# Replacements in an antibody Fv modelled against FabZ

The target was 3-hydroxyacyl-[acyl-carrier-protein] dehydratase FabZ from Syntrophobacter fumaroxidans: MDIAKIMGYLPHRYPFLLVDRILELTSEEIVGLKNVTINEPFFQGHFPGEPIMPGVLIIEALAQTGGVLAFTLVSDFRGKPIYFMGMDKVRFRKPVRPGDQLILKLKILKRRGPTFKMSAEAFVEEQLVAEAELLATIGAAKSEREA

The starting Fv, with heavy (HC) and light (LC) chains each numbered sequentially, was: VH: QVQLPESGPRLVKPSETLSLTCSVSGELTSSSEDELTWIRQHPGKGLEWIGNIVDEVAKLYSPSLKTRLTISIDTSKNQFYLRLNSATAADTAVYYCARSQPYYDDDGDRADLMDVWGQGTTVTVSS VL: DIVMTQSPLSLPVTPGEPASISCRSSQSLLVIEDTNLLDWYLQKPGQSPQLLIYLASNRFSGVPDRFSGSGSGTYFTLKISRVEAEDVGVYYCMQRYELPLTFGQGTKVEIK

This is the structural model for those sequences.
């Protein structure tokens, strides 16, 4: 799945769209890819002279990748916002730098309609760099839009 | 106008592979948000979802069939395939191909609707 | 799996009279206020299923306004205000709240 199709799933855009390609996608699992380049806007401030990808943006990349899986399963809500309800067991194992390629793996642990709990793992060269459990829901109340 | 004729052997022996082809006539492009779905109808038991393919990559399978089921698409031929291994008498059914596409209402809310169904093809699994 | 239960399973009708079909789900199909992931299909004799009502209450394009859908959560109703001879067939509700997608048993509507 290329970036043009991903943009049909996710509402995120430059500079906050943090997944470049979907490599694998089933009803239960997704694998995404993000190229981490020297041109990322967050390297301007994080950190001058030592570019390191912020750990929270690795989690955001994982969440966006999981969003593609969720929008595959509940396709009526594609393009709607994703609302994070919680994050558990967040660990950062290794720094991520320009030139790294993130492999973003998520699995559904529990689903209730548009609400998903997923395990999330990010890898560089087959080494785990970050992990979390993510709880999120998709969609917005129709009455809020009409108001 | 999209048409979805299904084709394949009408008689399959037990333990053999049930193989069907859905020929998608009309527009099927990589920029399309179309989903292609297999559904079957058992004699006297109504409709059962088998599985579908989303954006040529996501294969969603019924859990009860997942271990025997393969769904695939060849966009160069506009053909959508069903393979069901180890056929049994319980697989006797009419098999439908269906297309889903997005519809938007006045508020911009999206719905993905199975708006086109093929005519169906009857498959019998017996000796 | 979400179980969809239709009632009645057989509905003999007189042309010109109203008809009502119910569909009950084993769990709520409500996702966001006013959105229920439930569709209605009609399979006329010798034909493939055709979409009538989507998201519980919306008529699909070309469906006559004598058809209406209502309900929320776990209980849904399809109504035909004045049955016509062309309305005979088997009516199915379907949920798309979660996989596997599941259908009701069908309600056979026939002229008595």
């Amino acid at each position: 799945m290329d970036i043009a199709k991903i943009m049909g799933y996710l509402p995120h855009r430059y500079p906050f769209l943090l997944v470049d390609r979907i490599l694998e996608l089933t009803s239960e699992e997704i694998v995404g890819l993000k190229n981490v380049t020297i041109n990322e806007p967050f390297f301007q401030g994080h950190f001058p002279g030592e570019p390191i990808m912020p750990g929270v943006l690795i989690i955001e990349a994982l969440a966006q990748t999981g969003g593609v899986l969720a929008f595959t399963l509940v396709s009526d809500f594609r393009g709607k916002p994703i609302y994070f309800m919680g994050m558990d067991k967040v660990r950062f194992r290794k720094p991520v730098r320009p030139g790294d390629q993130l492999i973003l793996k998520l699995k559904i642990l529990k689903r209730r309609g548009p609400t998903f709990k997923m395990s999330a793992e990010a890898f560089v060269e087959e080494q785990l760099v970050a992990e979390a459990e993510l709880l999120a829901t998709i969609g917005a109340a129709k009455s809020e839009r009409e108001a | 106008q999209v048409q979805l004729p299904e084709s394949g052997p009408r008689l399959v022996k037990p333990s053999e592979t049930l193989s069907l082809t859905c020929s998608v006539s009309g527009e099927l492009t990589s920029s399309s948000e179309d989903e292609l779905t297999w559904i079957r109808q058992h004699p006297g038991k109504g409709l059962e979802w088998i599985g579908n393919i989303v954006d040529e990559v996501a294969k969603l399978y019924s859990p009860s069939l997942k271990t025997r089921l393969t769904i695939s698409i060849d966009t160069s031929k506009n053909q959508f395939y069903l393979r069901l291994n180890s056929a049994t008498a319980a697989d006797t059914a009419v098999y439908y191909c269906a297309r889903s596409q997005p519809y938007y209402d006045d508020d911009g809310d999206r719905a993905d609707l199975m708006d086109v169904w093929g005519q169906g093809t009857t498959v019998t699994v017996s000796s | 799996d979400i179980v969809m239960t239709q009632s009645p399973l057989s509905l003999p009708v007189t042309p010109g009279e109203p008809a009502s079909i119910s569909c009950r789900s084993s769990q709520s199909l409500l996702v966001i206020e006013d959105t229920n992931l439930l569709d209605w299909y009609l399979q006329k004799p010798g034909q493939s299923p055709q979409l009538l009502i989507y998201l519980a209450s919306n008529r699909f394009s070309g469906v006559p306004d004598r058809f209406s859908g209502s309900g929320s959560g776990t209980y849904f109703t399809l109504k035909i205000s004045r049955v016509e001879a062309e309305d005979v067939g088997v009516y199915y509700c379907m949920q798309r709240y979660e996989l596997p997608l599941t259908f009701g048993q069908g309600t056979k509507v026939e002229i008595k």

All structures and effects were obtained by computation, not by experiment.

Mutant 1. HC K59I, in CDR-H2, was likely detrimental to binding relative to the current lead, the starting Fv. K59 had only grazed FabZ L25, T26 and S27, and the mutant could not be placed reliably. Such faint contacts did not explain the loss, although a β-branched hydrophobic residue may have suited the loop poorly.

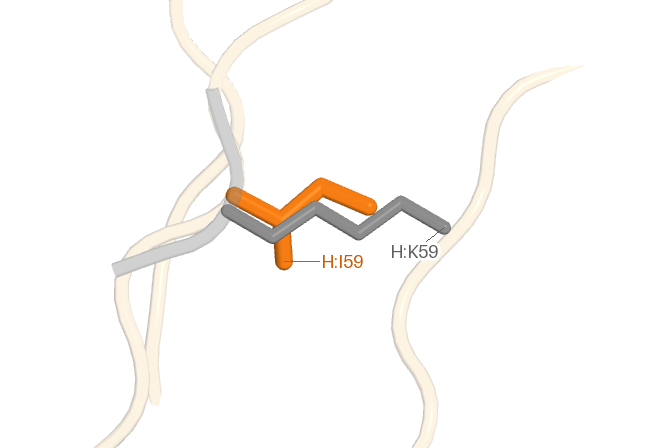
HC K59I, with the old side chain gray and the new one orange; target residues, blue elsewhere, are too distant to appear. Only one of the repeated predictions is pictured each time, with dashes for its possible hydrogen bonds; the text follows the consensus of the predictions, so the two can differ.

Mutant 2. The binder bearing LC R96Y, in CDR-L3, underperformed the current lead in the predictions. R96 had formed a salt bridge with FabZ D76, which neutral tyrosine cannot replace. No dependable binding mode emerged, suggesting that this target carboxylate needed a positive partner.

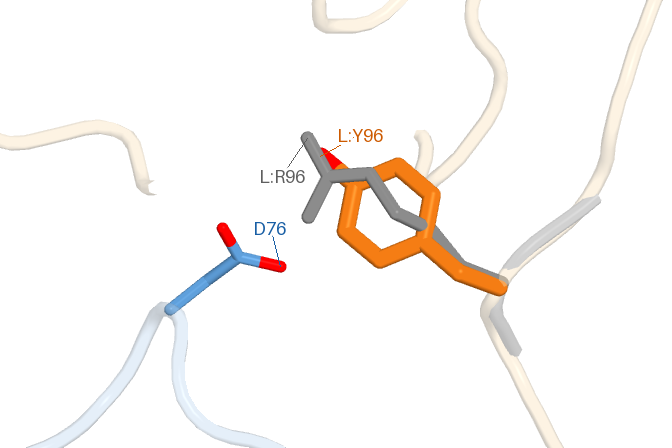
LC R96Y near FabZ D76, with the mutant overlaid on the earlier pose.

Mutant 3. Given HC L60S, in CDR-H2, the mutant was expected to fall short of the current lead. L60 had rested against FabZ S27 and T72, whereas the mutant's position was uncertain. Small, polar serine probably offered too little nonpolar surface to cover this patch.

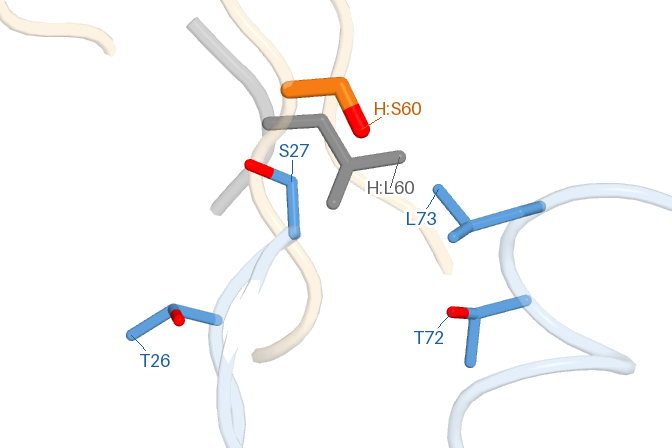
HC L60S with FabZ T26, S27, T72 and L73.

Mutant 4. With HC D55E, in CDR-H2, predicted affinity fell. D55 had packed against helical FabZ K5 and Y9, forming a salt bridge with the former and a hydrogen bond with the latter. The mutant lacked a reliable pose despite keeping the charge, so one extra methylene may have misplaced the carboxylate.

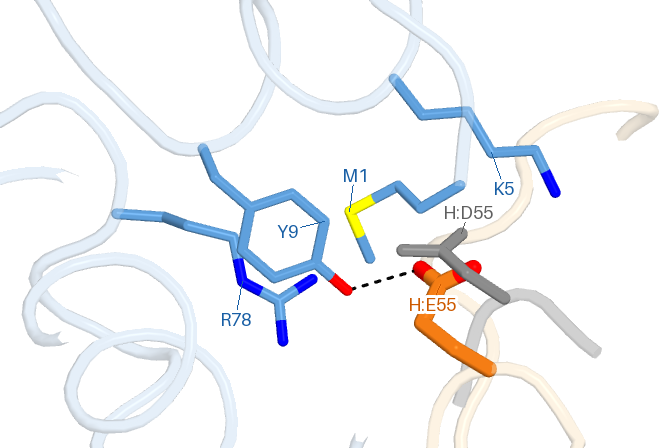
HC D55E with FabZ M1, K5, Y9 and R78.

Mutant 5. HC E35D in CDR-H1 together with HC D109N in CDR-H3 would probably improve binding, and both were carried forward. E35 and D109 had formed salt bridges with FabZ R78 and K80, respectively. The shorter D35 made no stable target contact, and neutral N109 merely brushed K80. Evidently neither bridge was essential, but their loss did not explain the gain, and neither replacement could be credited alone.

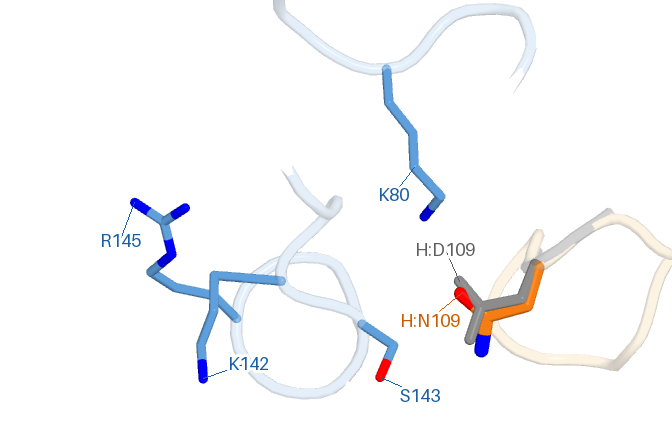
HC D109N with FabZ K80, K142, S143 and R145.

Mutant 6. HC R110Y, in CDR-H3, was likely highly detrimental to binding. R110 had hydrogen-bonded to the backbone of FabZ S75 and lain against D76 and R78, despite sharing the latter's charge. The mutant could not be positioned with confidence. Arginine's long, flexible, hydrogen-donating side chain probably fitted this target loop better than a rigid ring.

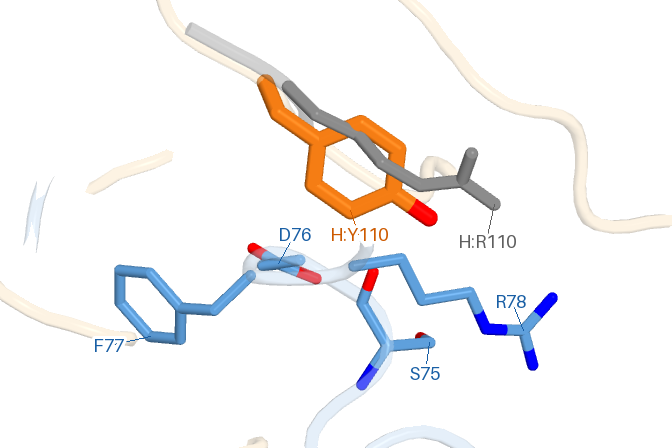
HC R110Y, overlaid on the earlier pose, with FabZ S75, D76, F77 and R78.

Mutant 7. The binder bearing HC K59R performed much like the current lead in the predictions and was not retained. Lysine had skimmed FabZ L25 and S27; arginine skimmed L25 and T26. HC S32 gained a backbone hydrogen bond to FabZ K5 and HC L60 reached FabZ T26, while HC D112 lost its packing on FabZ S75. Taken with K59I, this suggested a preference for a long, basic residue.

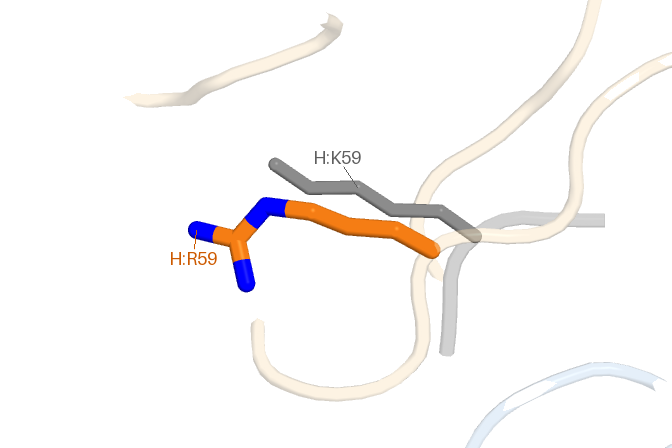
HC K59R, with no target residue near enough to be drawn.

Mutant 8. Given HC D55Y, binding was expected to fall far short of the current lead's. In that lead, D55 formed salt bridges with both FabZ K5 and R78, besides hydrogen-bonding to and packing against Y9. Tyrosine removed the charge and added bulk, either of which might explain why no credible pose was found.

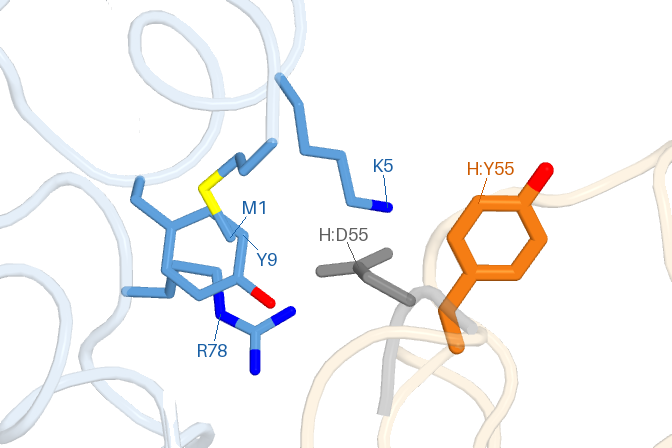
HC D55Y with FabZ M1, K5, Y9 and R78.

Mutant 9. With LC I32S, in CDR-L1, predicted affinity stayed about level, and the lead was kept. I32 had contacted FabZ F77 and A140, but serine had no lasting partner, and the salt bridge from LC E33 to FabZ K80 also disappeared. These contacts apparently contributed little.

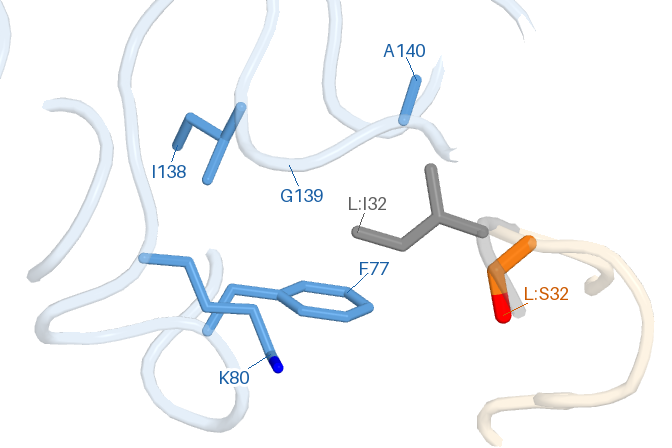
LC I32S with FabZ F77, K80, I138, G139 and A140.

Mutant 10. HC D55W combined with HC L60N would probably compromise binding severely. D55 had engaged FabZ K5, Y9 and R78, and L60 had covered S27, T72 and L73. The mutant had no trustworthy pose. The effects could not be separated, but the result agreed with earlier losses from enlarging position 55 or making position 60 polar.

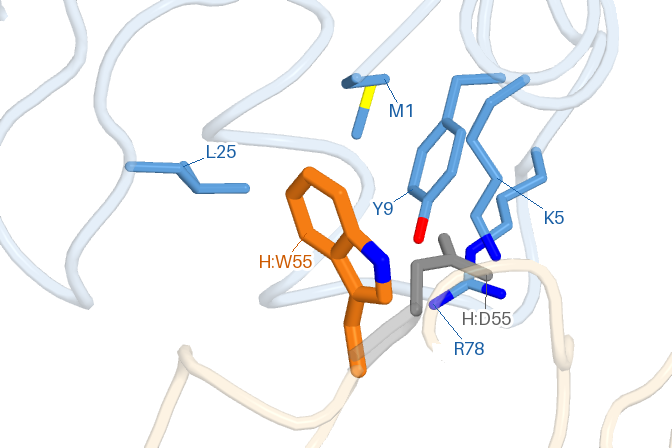
HC D55W with FabZ M1, K5, Y9, L25 and R78.

Mutant 11. HC V57N, in CDR-H2, was likely beneficial for binding and was carried forward. Valine had scarcely reached FabZ L25, a strand residue, whereas N57 formed a backbone-to-backbone hydrogen bond with it. HC V54 traded packing on FabZ T72 for a backbone hydrogen bond to K5. HC D55 left FabZ Y9 to pack against M1 and hydrogen-bond to its backbone. Asparagine tolerates backbone conformations that valine disfavors, and may have let the loop settle against the strand.

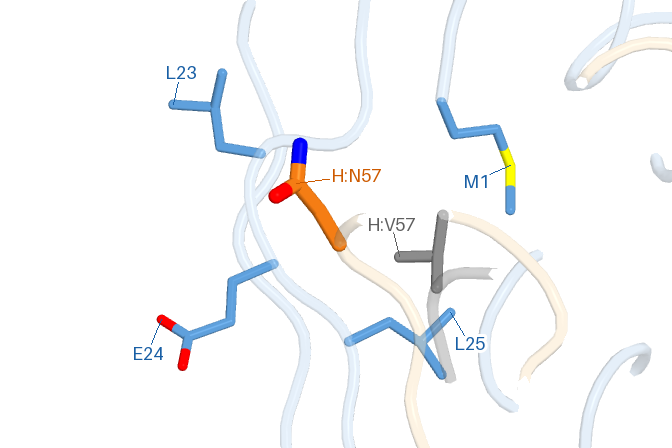
HC V57N with FabZ M1, L23, E24 and L25.

Mutant 12. The binder bearing HC D112K, in CDR-H3, greatly underperformed the current lead in the predictions. D112 had packed against and hydrogen-bonded to FabZ S75, with a backbone hydrogen bond to the like-charged D76. Although lysine might have complemented D76, no reliable complex resulted. A short hydrogen-bond acceptor seemed to matter more than relieving that repulsion.

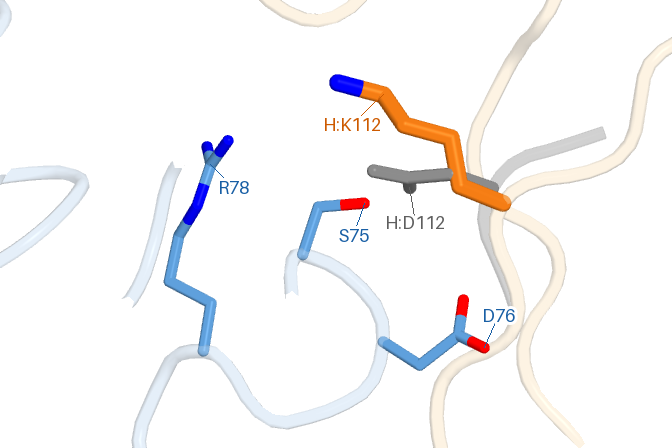
HC D112K with FabZ S75, D76 and R78.

Mutant 13. Given LC L37Y, in CDR-L1, the mutant was expected to fall well below the current lead. Leucine had touched FabZ D76, and tyrosine reached both D76 and F77. However, LC I32 and T35 lost contact with FabZ F77, and LC E33 lost its salt bridge with FabZ K80. Since I32S had been tolerated despite some of the same losses, the larger ring may have displaced the loop more broadly.

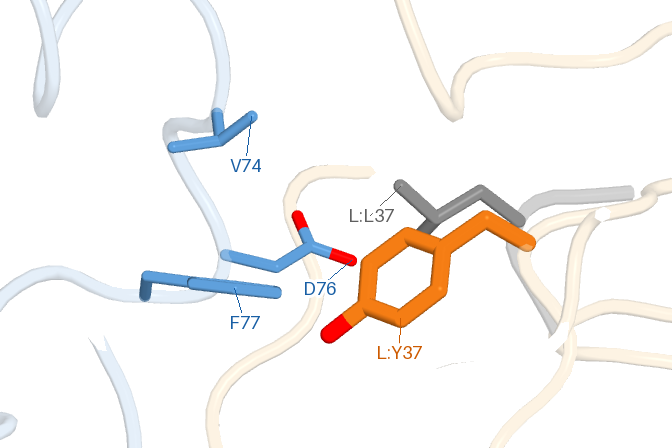
LC L37Y with FabZ V74, D76 and F77.

Mutant 14. With HC R110P plus LC Y97N, in CDR-L3, predicted affinity fell sharply. R110 had engaged FabZ S75, D76 and R78. Y97 had formed a backbone hydrogen bond to FabZ R111, and had packed against G113 while hydrogen-bonding to its backbone. The mutant's placement was unresolved. Proline cannot donate hydrogen bonds and asparagine lacks an aromatic face, so either could have been responsible.

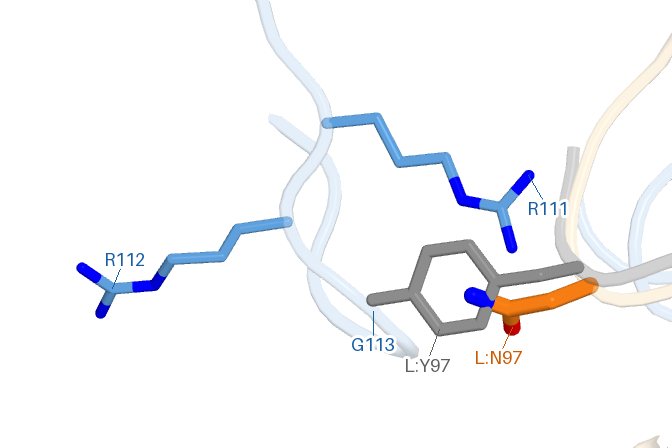
LC Y97N with FabZ R111, R112 and G113.

Mutant 15. LC V31L, in CDR-L1, would probably improve binding, and it was carried forward. Valine had packed against FabZ F77 and P114; leucine kept both and added V74 and G113. The longer aliphatic side chain presumably filled the nonpolar space between these two target loops better, outweighing the lost contact between LC L37 and FabZ D76.

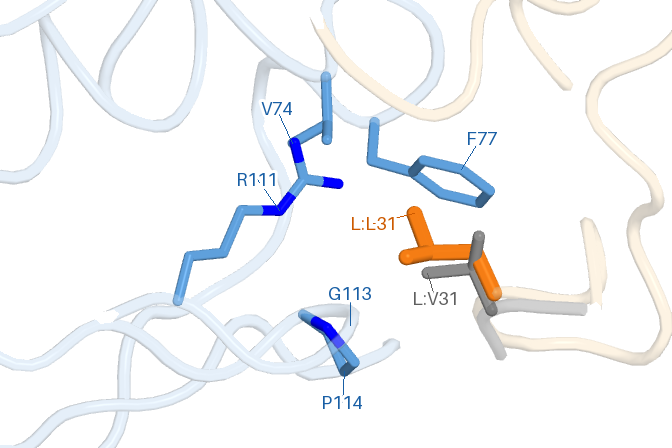
LC V31L with FabZ V74, F77, R111, G113 and P114.

Mutant 16. LC E33L, in CDR-L1, was likely neutral for binding and was not adopted. Leucine preserved the packing on FabZ A140 but gave up the salt bridge with K80, while LC L37 regained contact with FabZ D76. As with I32S, the bridge appeared dispensable.

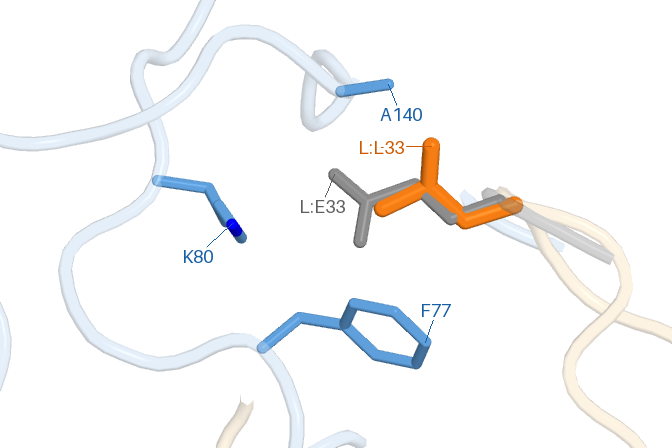
LC E33L with FabZ F77, K80 and A140.

Mutant 17. The binder bearing LC E98W, in CDR-L3, underperformed the current lead in the predictions. Glutamate had only brushed FabZ R111. Tryptophan packed against it, but neighboring LC Y97 lost its packing on FabZ G113. The new contact may not have repaid that disturbance or the removal of a negative charge near arginine.

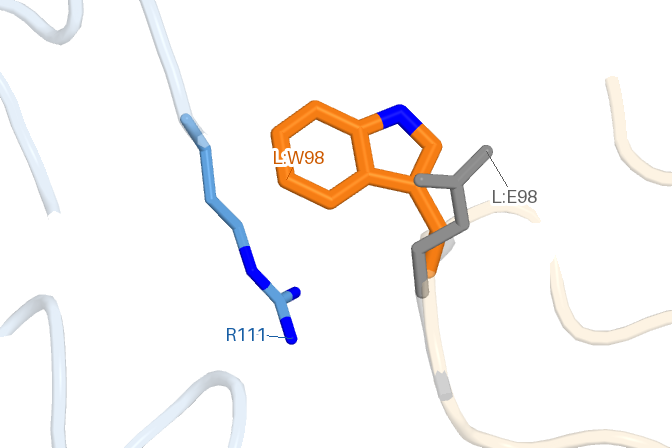
LC E98W with FabZ R111.

The best design was mutant 15, carrying HC E35D, V57N and D109N and LC V31L. It was predicted to bind far better than the starting Fv, with moderate confidence in the modelled interface. Its sequence was: VH: QVQLPESGPRLVKPSETLSLTCSVSGELTSSSEDDLTWIRQHPGKGLEWIGNIVDENAKLYSPSLKTRLTISIDTSKNQFYLRLNSATAADTAVYYCARSQPYYDDDGNRADLMDVWGQGTTVTVSS VL: DIVMTQSPLSLPVTPGEPASISCRSSQSLLLIEDTNLLDWYLQKPGQSPQLLIYLASNRFSGVPDRFSGSGSGTYFTLKISRVEAEDVGVYYCMQRYELPLTFGQGTKVEIK

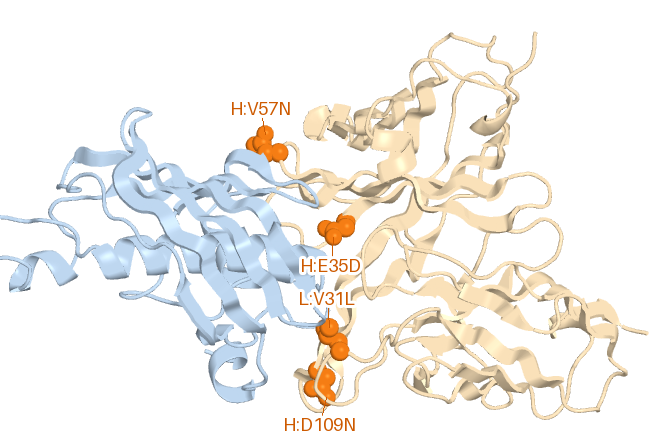
The final complex, with FabZ pale blue, the Fv pale orange and side chains differing from the start as orange spheres.

Overall, the predictions favored close complementarity to the FabZ loop from V74 to R78. This meant a hydrogen-donating arginine at HC 110, a short acceptor at HC 112 and a positive residue at LC 96 opposite FabZ D76. Leucine was preferred to valine at LC 31, between FabZ F77 and P114, and tyrosine at LC 97 lay against FabZ G113, although it was never replaced alone.

In CDR-H2, the predictions favored a compact aspartate at HC 55 near the target's N-terminus, asparagine at HC 57 for backbone pairing with FabZ L25, a long basic residue at HC 59, and leucine at HC 60 over FabZ S27 and T72. LC 32, LC 33 and the salt bridges to FabZ K80 appeared to matter little. The changes to avoid were larger side chains at HC 55, isoleucine at HC 59, small polar residues at HC 60, charge reversal at HC 112, and aromatic replacements at HC 110 or LC 37, 96 and 98, even where a ring added contacts of its own.